Substitutions in a nanobody designed against a MoaD/ThiS family protein

The target is a MoaD/ThiS family protein from Myxococcia.

Target sequence: MRVGFYATLRKIVGTKYVEFPFSEEPALRQVIDAVLLAYPELSDELLDESGEFSHRIHLMVDGRSSKWLPGGLDTVVTTDQTIEFFPAVAGG

Starting nanobody, numbered sequentially along the chain: EVQLVESGGGLVQPGGSLRLSCAASGSILNIRIEAWYRQAPGKGRELVAGIFSDGGLEYADSVKGRFTISRDNAKNTLYLQMNSLRPEDTAVYYCAFIASTRRRKGARTYWGQGTLVTVSS

Predicted structure:
Amino acid sequence: MRVGFYATLRKIVGTKYVEFPFSEEPALRQVIDAVLLAYPELSDELLDESGEFSHRIHLMVDGRSSKWLPGGLDTVVTTDQTIEFFPAVAGG
Amino acid sequence: EVQLVESGGGLVQPGGSLRLSCAASGSILNIRIEAWYRQAPGKGRELVAGIFSDGGLEYADSVKGRFTISRDNAKNTLYLQMNSLRPEDTAVYYCAFIASTRRRKGARTYWGQGTLVTVSS
């Protein structure tokens, strides 16, 4: 599964795209957790004060915002899709 | 304030075993991820093993079948059992918690001080 990082997230990760292997098709929540495990430095950017996925980050599935998916972060994705993390406000 | 203290490192011969411990203290509200990382001299820090909040486990390919991550909820302690150690496992091992606390905004990664493991013949 290809995972993309933009702006400040890309600087923290050090590259734009990272391949994440999953043995089964993951929910978006599991993709977020795999990213956090691989790049723990992202925790302050990706998580809000309660420890939930931050409103300040757009999570995109093949270019579509996860906010509009019926299952939200429980939506199951396929390994051939591209998952992308964008800060909501570019700049800063 | 969250404090993580690793112990159990040392010098061991190839094929030997060590058990690392990470004792956590402080006002932890929610733990999302608990993990061990390691950093060999001149290299970047790399994942060794992790536990997700749902109980799922992840291991780096290089340690699968040799290392076991576990936790003791009663002691609030994270463990790493390392068997069949190899010279390439030589590194400083760090525990990390991605967690929220009452006193800080946002979830953060809390790191221990590290414990040195040397595997040498």
């Amino acid at each position: 599964m290809r995972v993309g990082f933009y702006a400040t997230l890309r600087k923290i990760v050090g590259t734009k795209y990272v391949e994440f292997p999953f043995s089964e098709e993951p929910a978006l929540r599991q993709v977020i957790d795999a990213v956090l495990l691989a790049y723990p430095e992202l925790s302050d950017e990706l998580l809000d004060e309660s420890g939930e996925f931050s409103h300040r980050i757009h999570l995109m599935v093949d270019g579509r915002s996860s906010k509009w998916l019926p299952g939200g972060l429980d939506t199951v994705v396929t390994t051939d899709q591209t998952i992308e993390f964008f800060p909501a406000v570019a700049g800063g | 304030e969250v404090q993580l203290v690793e112990s159990g490192g040392g010098l061991v011969q190839p094929g030997g075993s060590l058990r690392l411990s990470c004792a956590a203290s402080g006002s932890i509200l929610n733990i999302r991820i608990e993990a061990w990382y390691r950093q060999a001299p001149g290299k970047g820090r790399e994942l060794v093993a992790g536990i997700f909040s749902d109980g799922g486990l992840e291991y780096a390919d290089s340690v699968k079948g040799r290392f076991t991550i576990s936790r003791d909820n009663a002691k609030n302690t994270l463990y790493l059992q390392m068997n069949s150690l190899r010279p390439e496992d030589t590194a400083v091992y760090y525990c990390a918690f991605i967690a929220s606390t009452r006193r800080r905004k946002g979830a953060r990664t809390y790191w221990g001080q590290g414990t040195l493991v040397t595997v040498s013949s």

Every structure and effect described here is a computed prediction, not a measurement.

1. What is the expected effect of histidine in place of the binder's Arg32, tryptophan in place of Phe52 and lysine in place of Ala107? Arg32 forms a salt bridge with target Asp33, Phe52 rests against target Asp33 and Leu37, and Ala107 contacts target Leu47 and Asp48. Binding is expected to diminish greatly. No reliable pose emerges, so the cause is uncertain, though losing the salt bridge may contribute. The starting design remains the parent sequence for the next step.

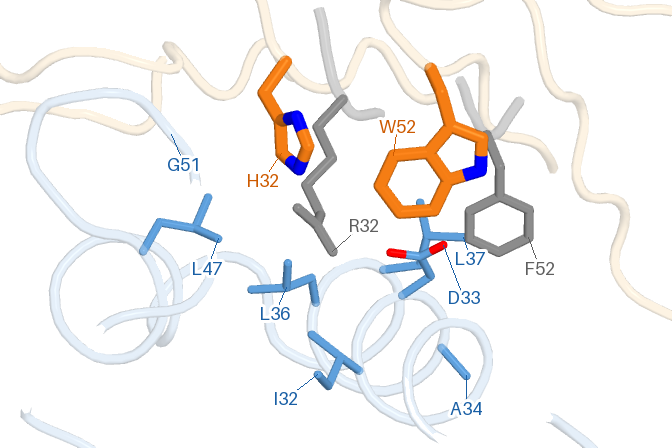
Histidine in place of Arg32 and tryptophan in place of Phe52, with old side chains gray, new ones orange and target residues, including Asp33 and Leu37, blue. Only one of the repeated predictions is pictured each time, with dashes for its possible hydrogen bonds; only those that persist from model to model count as bonds in the text.

2. What verdict would you give prolines in place of Lys105 and Gly106? Both original CDR3 residues graze target Glu49, and Gly106 also brushes target Asp48. Neutral: predicted binding is about flat. Pro105 makes no lasting contact, while Pro106 lies against target Glu49. The loop seems to tolerate stiffening here without profiting from it, and neither proline is kept.

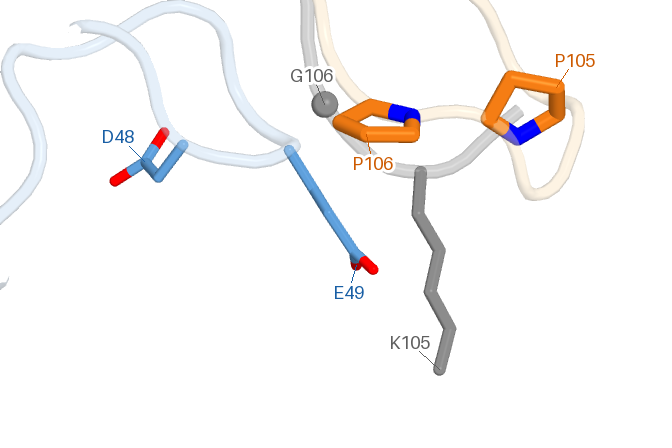
Prolines in place of Lys105 and Gly106, with target Asp48 and Glu49.

3. Which word describes the consequence of tyrosine in place of Phe52, glycine in place of Ala107 and serine in place of Thr109? Phe52 touches target Asp33 and Leu37, Ala107 touches target Leu47 and Asp48, and Thr109 hydrogen-bonds to target Pro40 and Ser43. Improvement is the prediction. Tyr52 also reaches target Ala34, Gly107 retains a backbone bond to target Asp48, and Gly106 gains one to target Glu49, although Ser109 lacks threonine's side-chain bonds. Glycine may let the loop settle closer, but no substitution is isolated. All three are carried forward.

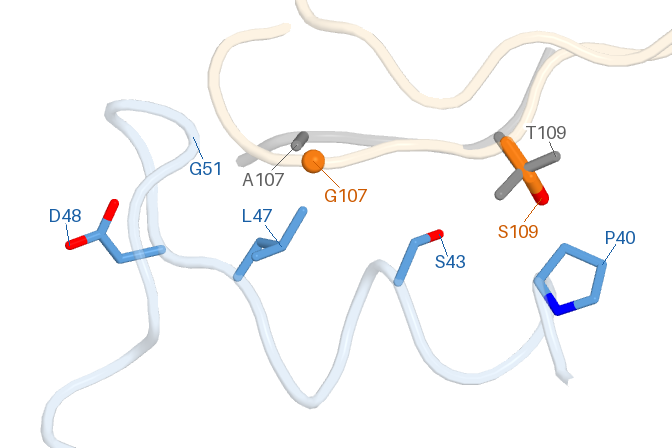
Glycine in place of Ala107 and serine in place of Thr109, with target Pro40, Ser43, Leu47 and Asp48.

4. Does binding change with asparagine in place of Arg32, valine in place of Ala35 and lysine in place of Gly107? Arg32 pairs with target Asp33, Ala35 skims target Leu37, and Gly107 bonds to the backbone of target Asp48. It seems to: predicted binding weakens sharply, and the binder cannot be placed with confidence. A lost charge pair and crowding at position 107 are both plausible causes. The parent sequence stands.

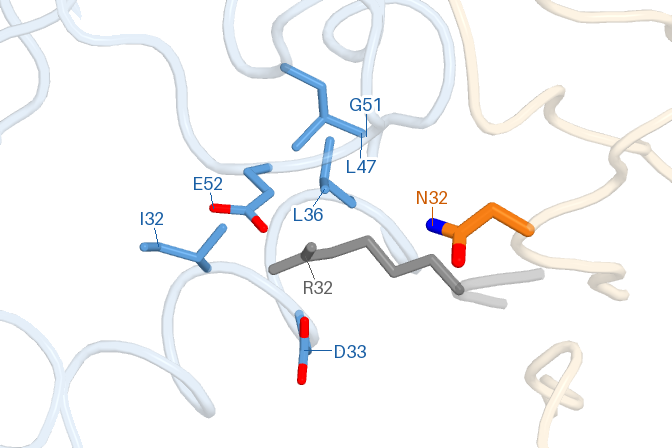
Asparagine in place of Arg32, with target Asp33, Leu36, Leu47 and Gly51.

5. What should we expect from alanine in place of Ile33, asparagine in place of Asp54 and histidine in place of Arg108? Ile33 nestles against target Asp33, Leu36 and Leu37, Asp54 hardly reaches target Gln30, and Arg108 forms a salt bridge with target Asp44. Binding is expected to fall steeply, and the variant is dropped. There is no dependable pose to inspect, but shrinking Ile33 may leave a gap over the target's helical leucines.

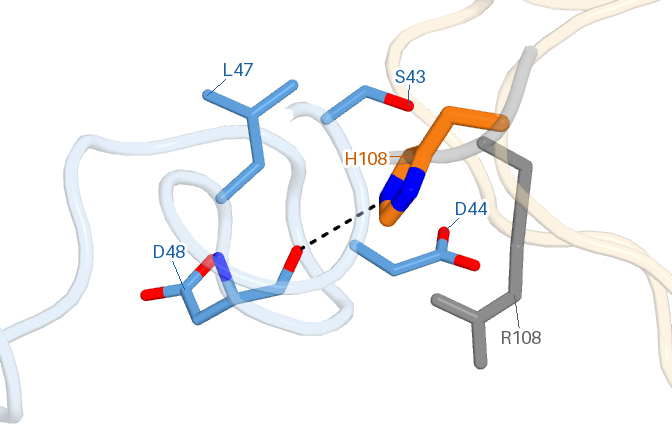
Histidine in place of Arg108, with target Ser43 and Asp44.

6. How would you judge serine in place of Asn30, arginine in place of Gly106 and threonine in place of Ser109? Asn30 grazes target Ser50, Gly106 bonds to the backbone of target Glu49, and Ser109 contacts target Pro40 and Ser43. Favourable: predicted binding goes up. Ser30 hydrogen-bonds to the backbone of target Ser50, Thr109 recovers its side-chain bonds, and Arg106 forms a salt bridge with target Glu45, despite lying near the target's positive Arg56. Together these gains apparently outweigh the loss of Arg108's salt bridge. This becomes the parent sequence.

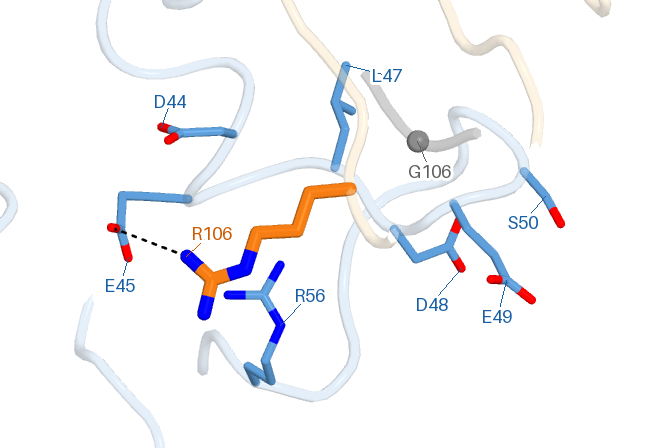
Arginine in place of Gly106, with target Asp44, Glu45 and Arg56.

7. What follows from lysine in place of Ser100, tyrosine in place of Lys105 and leucine in place of Gly107? Ser100 touches target Ser50, while backbone bonds join Lys105 to target Glu49 and Gly107 to target Leu47 and Asp48. Decline is predicted, and a large one. Lys100 and Tyr105 make only glancing contact, and Leu107 presses on target Leu47 and Gly51. The backbone bonds and Arg106's salt bridge disappear, suggesting that added bulk displaces the loop. Nothing is kept.

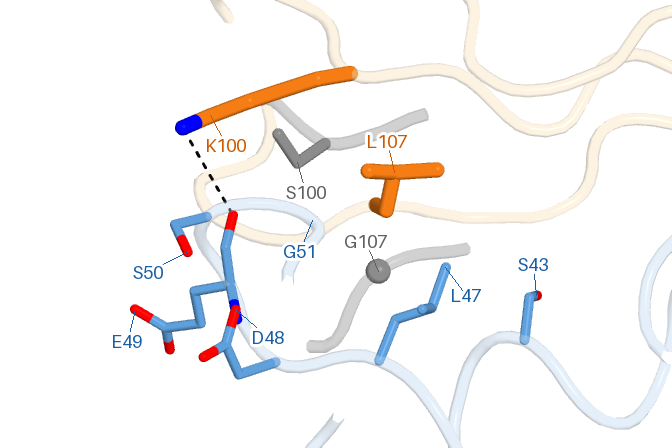
Leucine in place of Gly107 and lysine in place of Ser100, with the target loop from Leu47 to Gly51.

8. Is binding affected by isoleucine in place of Leu29, leucine in place of Arg102 and tyrosine in place of Arg106? Leu29 brushes target Glu49, Arg102 has no regular partner, and Arg106 pairs with target Glu45 while touching target Asp44 and Arg56. Apparently so: modelled binding weakens. Ile29 and Leu102 hold no contact, and Tyr106 preserves the packing but not the salt bridge, which suggests that the charge matters. The parent sequence is unchanged.

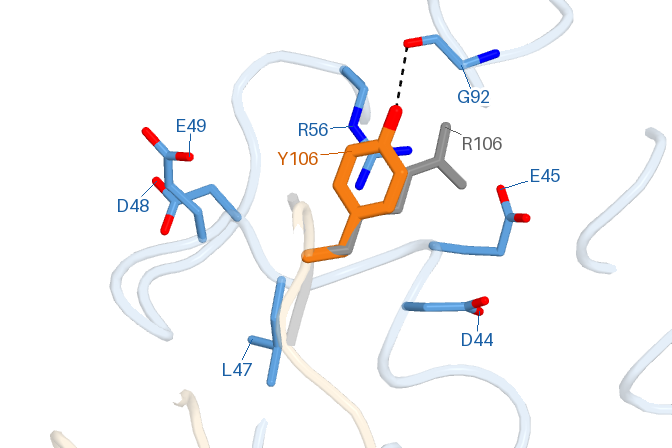
Tyrosine in place of Arg106, with target Asp44, Glu45 and Arg56.

9. What is the likely effect of phenylalanine in place of Tyr52 and aspartate in place of Ser100? Tyr52 lies on target Asp33 and Leu37, and Ser100 on target Ser50. Binding is expected to diminish, so neither is retained. Phe52 keeps the ring's contacts, but Asp100 disengages, and hydrogen bonds from Ser30 to target Ser50 and from Gly107 to target Leu47 are lost. The target's acidic loop may repel the new negative charge.

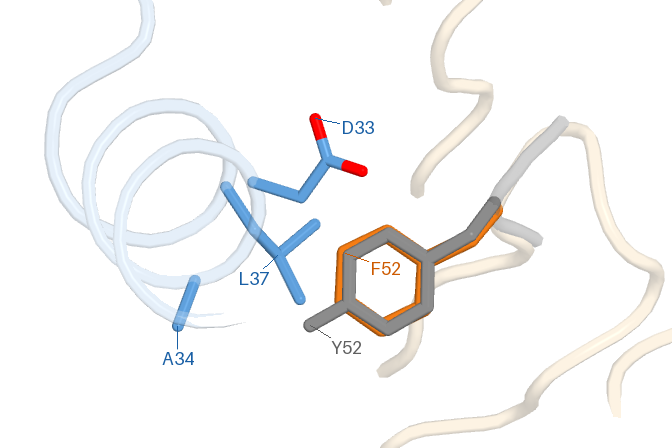
Phenylalanine in place of Tyr52, with target Asp33, Ala34 and Leu37.

10. What is your verdict on asparagine in place of Arg102, leucine in place of Arg106 and isoleucine in place of Thr109? Arg102 has no stable contact, Arg106 pairs with target Glu45, and Thr109 hydrogen-bonds to target Pro40 and Ser43. Strongly unfavourable: predicted binding goes far down. Asn102 stays unengaged, Leu106 shifts to target Asp48 and Glu49, and Ile109 merely touches target Pro40. Hydrocarbon side chains cannot supply the missing polar bonds, which probably explains the loss. The variant is set aside.

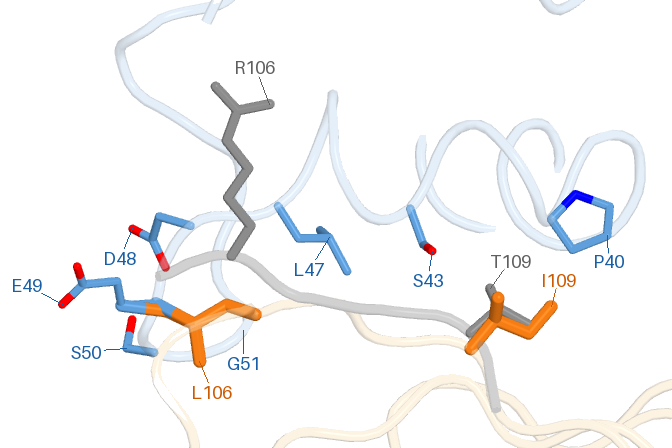
Leucine in place of Arg106 and isoleucine in place of Thr109, with target Pro40, Ser43, Asp48 and Glu49.

11. Which word sums up phenylalanine in place of Tyr52, glycine in place of Arg106 and alanine in place of Gly107? Tyr52 covers target Asp33 and Leu37, Arg106 pairs with target Glu45, and Gly107 bonds to target Leu47 and Asp48. Decline, according to the prediction. Phe52 packs as before, but Gly106 only skims the target, and Ala107 keeps the bond to target Asp48 while losing that to target Leu47. A looser hold by CDR3 is the likely cause. The parent sequence stays.

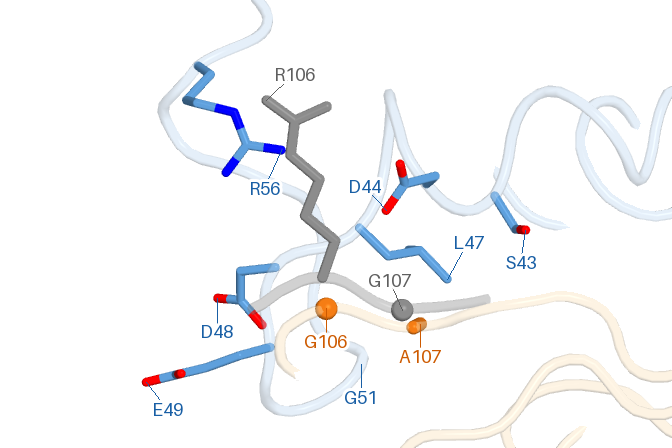
Glycine in place of Arg106 and alanine in place of Gly107, with target Leu47, Asp48 and Glu49.

12. Does binding respond to isoleucine in place of Arg32, tyrosine in place of Ile98 and aspartate in place of Arg106? The arginines pair with target Asp33 and Glu45 respectively, and Ile98 sits against target Leu36 and Pro40. It seems to: computed binding weakens greatly, and no trustworthy pose is found. Removing both salt bridges, bringing an acid to an acidic surface and crowding position 98 could each contribute. None is carried forward.

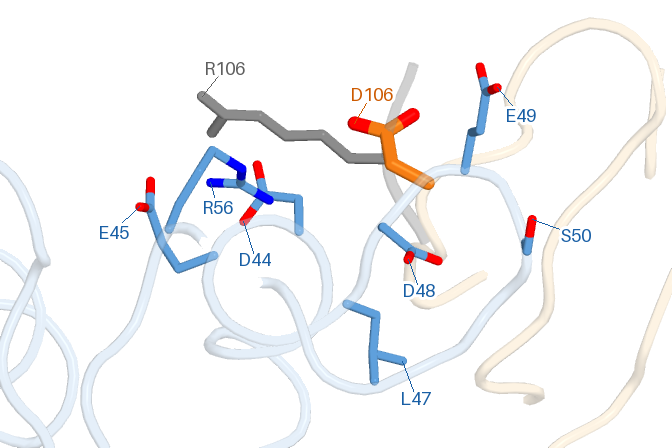
Aspartate in place of Arg106, laid onto the parent sequence's pose, with target Asp44, Glu45 and Arg56.

13. What would you expect of tyrosine in place of Arg32, arginine in place of Tyr52 and tyrosine in place of Arg102? Arg32 pairs with target Asp33 and bonds to the backbone of target Gly51, Tyr52 rests on target Asp33 and Leu37, and Arg102 lacks a partner. Binding is expected to diminish greatly. Tyr32 hydrogen-bonds to target Asp33 without a charge pair, Arg52 scarcely meets the helix, and Tyr102 stays unengaged. New bonds from Ser53 to target Asp33 apparently cannot offset the lost salt bridge and ring packing. The variant is dropped.

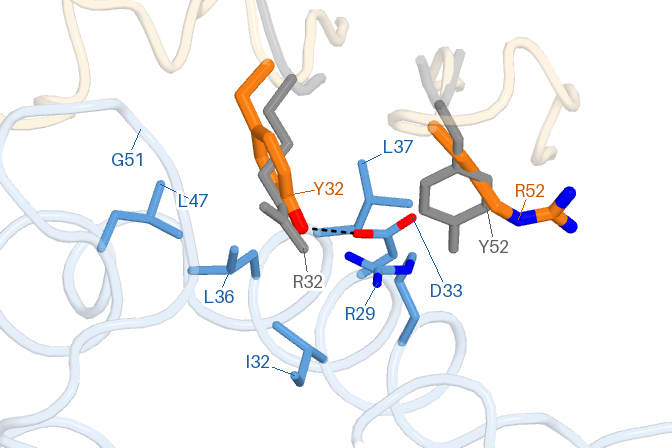
Tyrosine in place of Arg32 and arginine in place of Tyr52, with target Asp33, Leu36, Leu37 and Leu47.

14. How would you rate phenylalanine in place of Tyr52, lysine in place of Ser100 and glutamine in place of Arg104? Tyr52 contacts target Asp33 and Leu37, Ser100 touches target Ser50, and Arg104 grazes target Glu49. Unfavourable: predicted binding goes down. Phe52 and Lys100 keep the same partners, while Gln104 has none. Arg106 loses its salt bridge and Ser30 its hydrogen bond, so the cost may come indirectly from shifted loops. The parent sequence is retained.

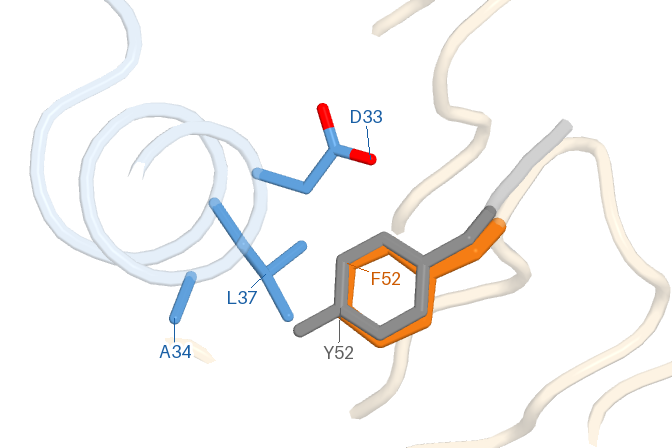
Phenylalanine in place of Tyr52, beside target Asp33, Ala34 and Leu37.

15. What comes of glycine in place of Arg103 and histidine in place of Arg108? Arg103 has no persistent contact, and Arg108 now only brushes target Ser43. Improvement is predicted, and both enter the parent sequence. Gly103 remains unengaged, while His108 lies against target Asp44 and hydrogen-bonds to it. That contact may explain the gain, though added flexibility at position 103 could also help. Histidine appeared here in step 5 too, a reminder that a poor combination does not condemn each substitution in it.

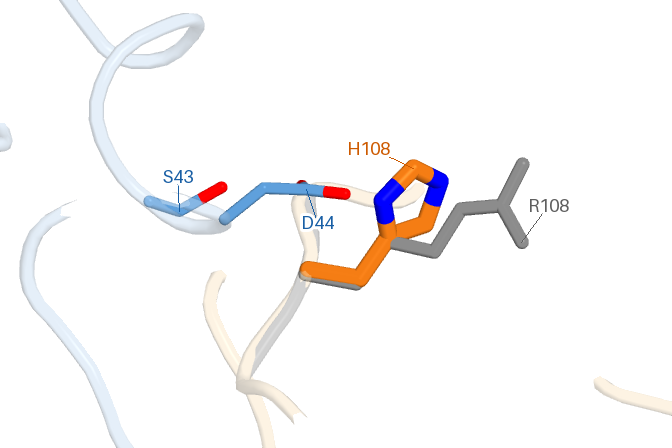
Histidine in place of Arg108, beside target Ser43 and Asp44.

16. Do phenylalanine in place of Tyr52 and threonine in place of Ser100 affect binding? Tyr52 lies against target Asp33 and Leu37, and Ser100 against target Ser50. They don't appear to: predicted binding is about the same. Phe52 keeps the ring's contacts, and Thr100 touches target Glu49 as well as Ser50, perhaps offsetting the loss of Ser30's hydrogen bond. The tyrosine hydroxyl seems dispensable, at least in this pairing. Neither substitution is kept.

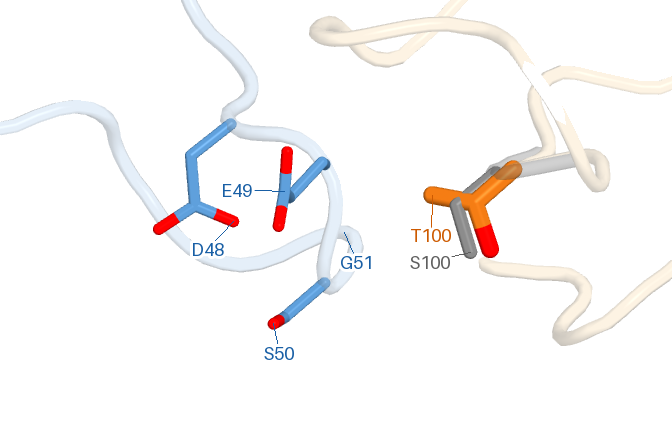
Threonine in place of Ser100, with target Glu49 and Ser50.

The best design overall comes from step 15. It has a confidently modelled interface and is predicted to bind far better than the starting nanobody, from which it differs by carrying Ser30, Tyr52, Gly103, Arg106, Gly107 and His108.

Final sequence: EVQLVESGGGLVQPGGSLRLSCAASGSILSIRIEAWYRQAPGKGRELVAGIYSDGGLEYADSVKGRFTISRDNAKNTLYLQMNSLRPEDTAVYYCAFIASTRGRKRGHTYWGQGTLVTVSS

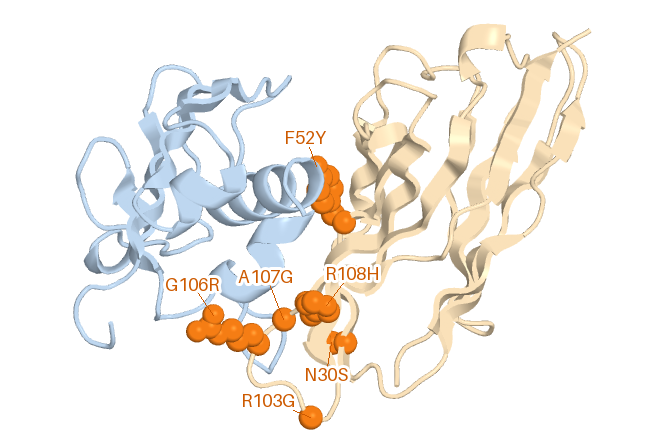
The whole final complex, with the target pale blue, the binder pale orange and side chains that differ from the start as orange spheres.

The predictions favour a binder that covers the target's helical patch of Leu36, Leu37 and Pro40 with hydrophobic and aromatic side chains. The binder's Ile33, Ile98 and a tyrosine or phenylalanine at position 52 do this, helped by its framework residues Tyr37, Leu47 and Trp111. Around that patch they favour well-placed positive charges, with Arg32 facing target Asp33 and Arg106 facing target Glu45.

In CDR3, they favour glycine at position 107, which probably lets the binder's backbone pair with the target loop from Leu47 to Glu49. Hydrogen-bonding side chains suit the next positions, His108 for target Asp44 and Thr109 for target Pro40 and Ser43, and small hydroxyl-bearing residues suit binder positions 30 and 100 near target Ser50.

The predictions disfavour replacing Arg32, shrinking Ile33, removing the ring at position 52, adding bulk at 107, placing acids at 100 or 106, and putting purely hydrophobic side chains at 106 and 109. Every step combines substitutions, so each of these preferences remains an inference.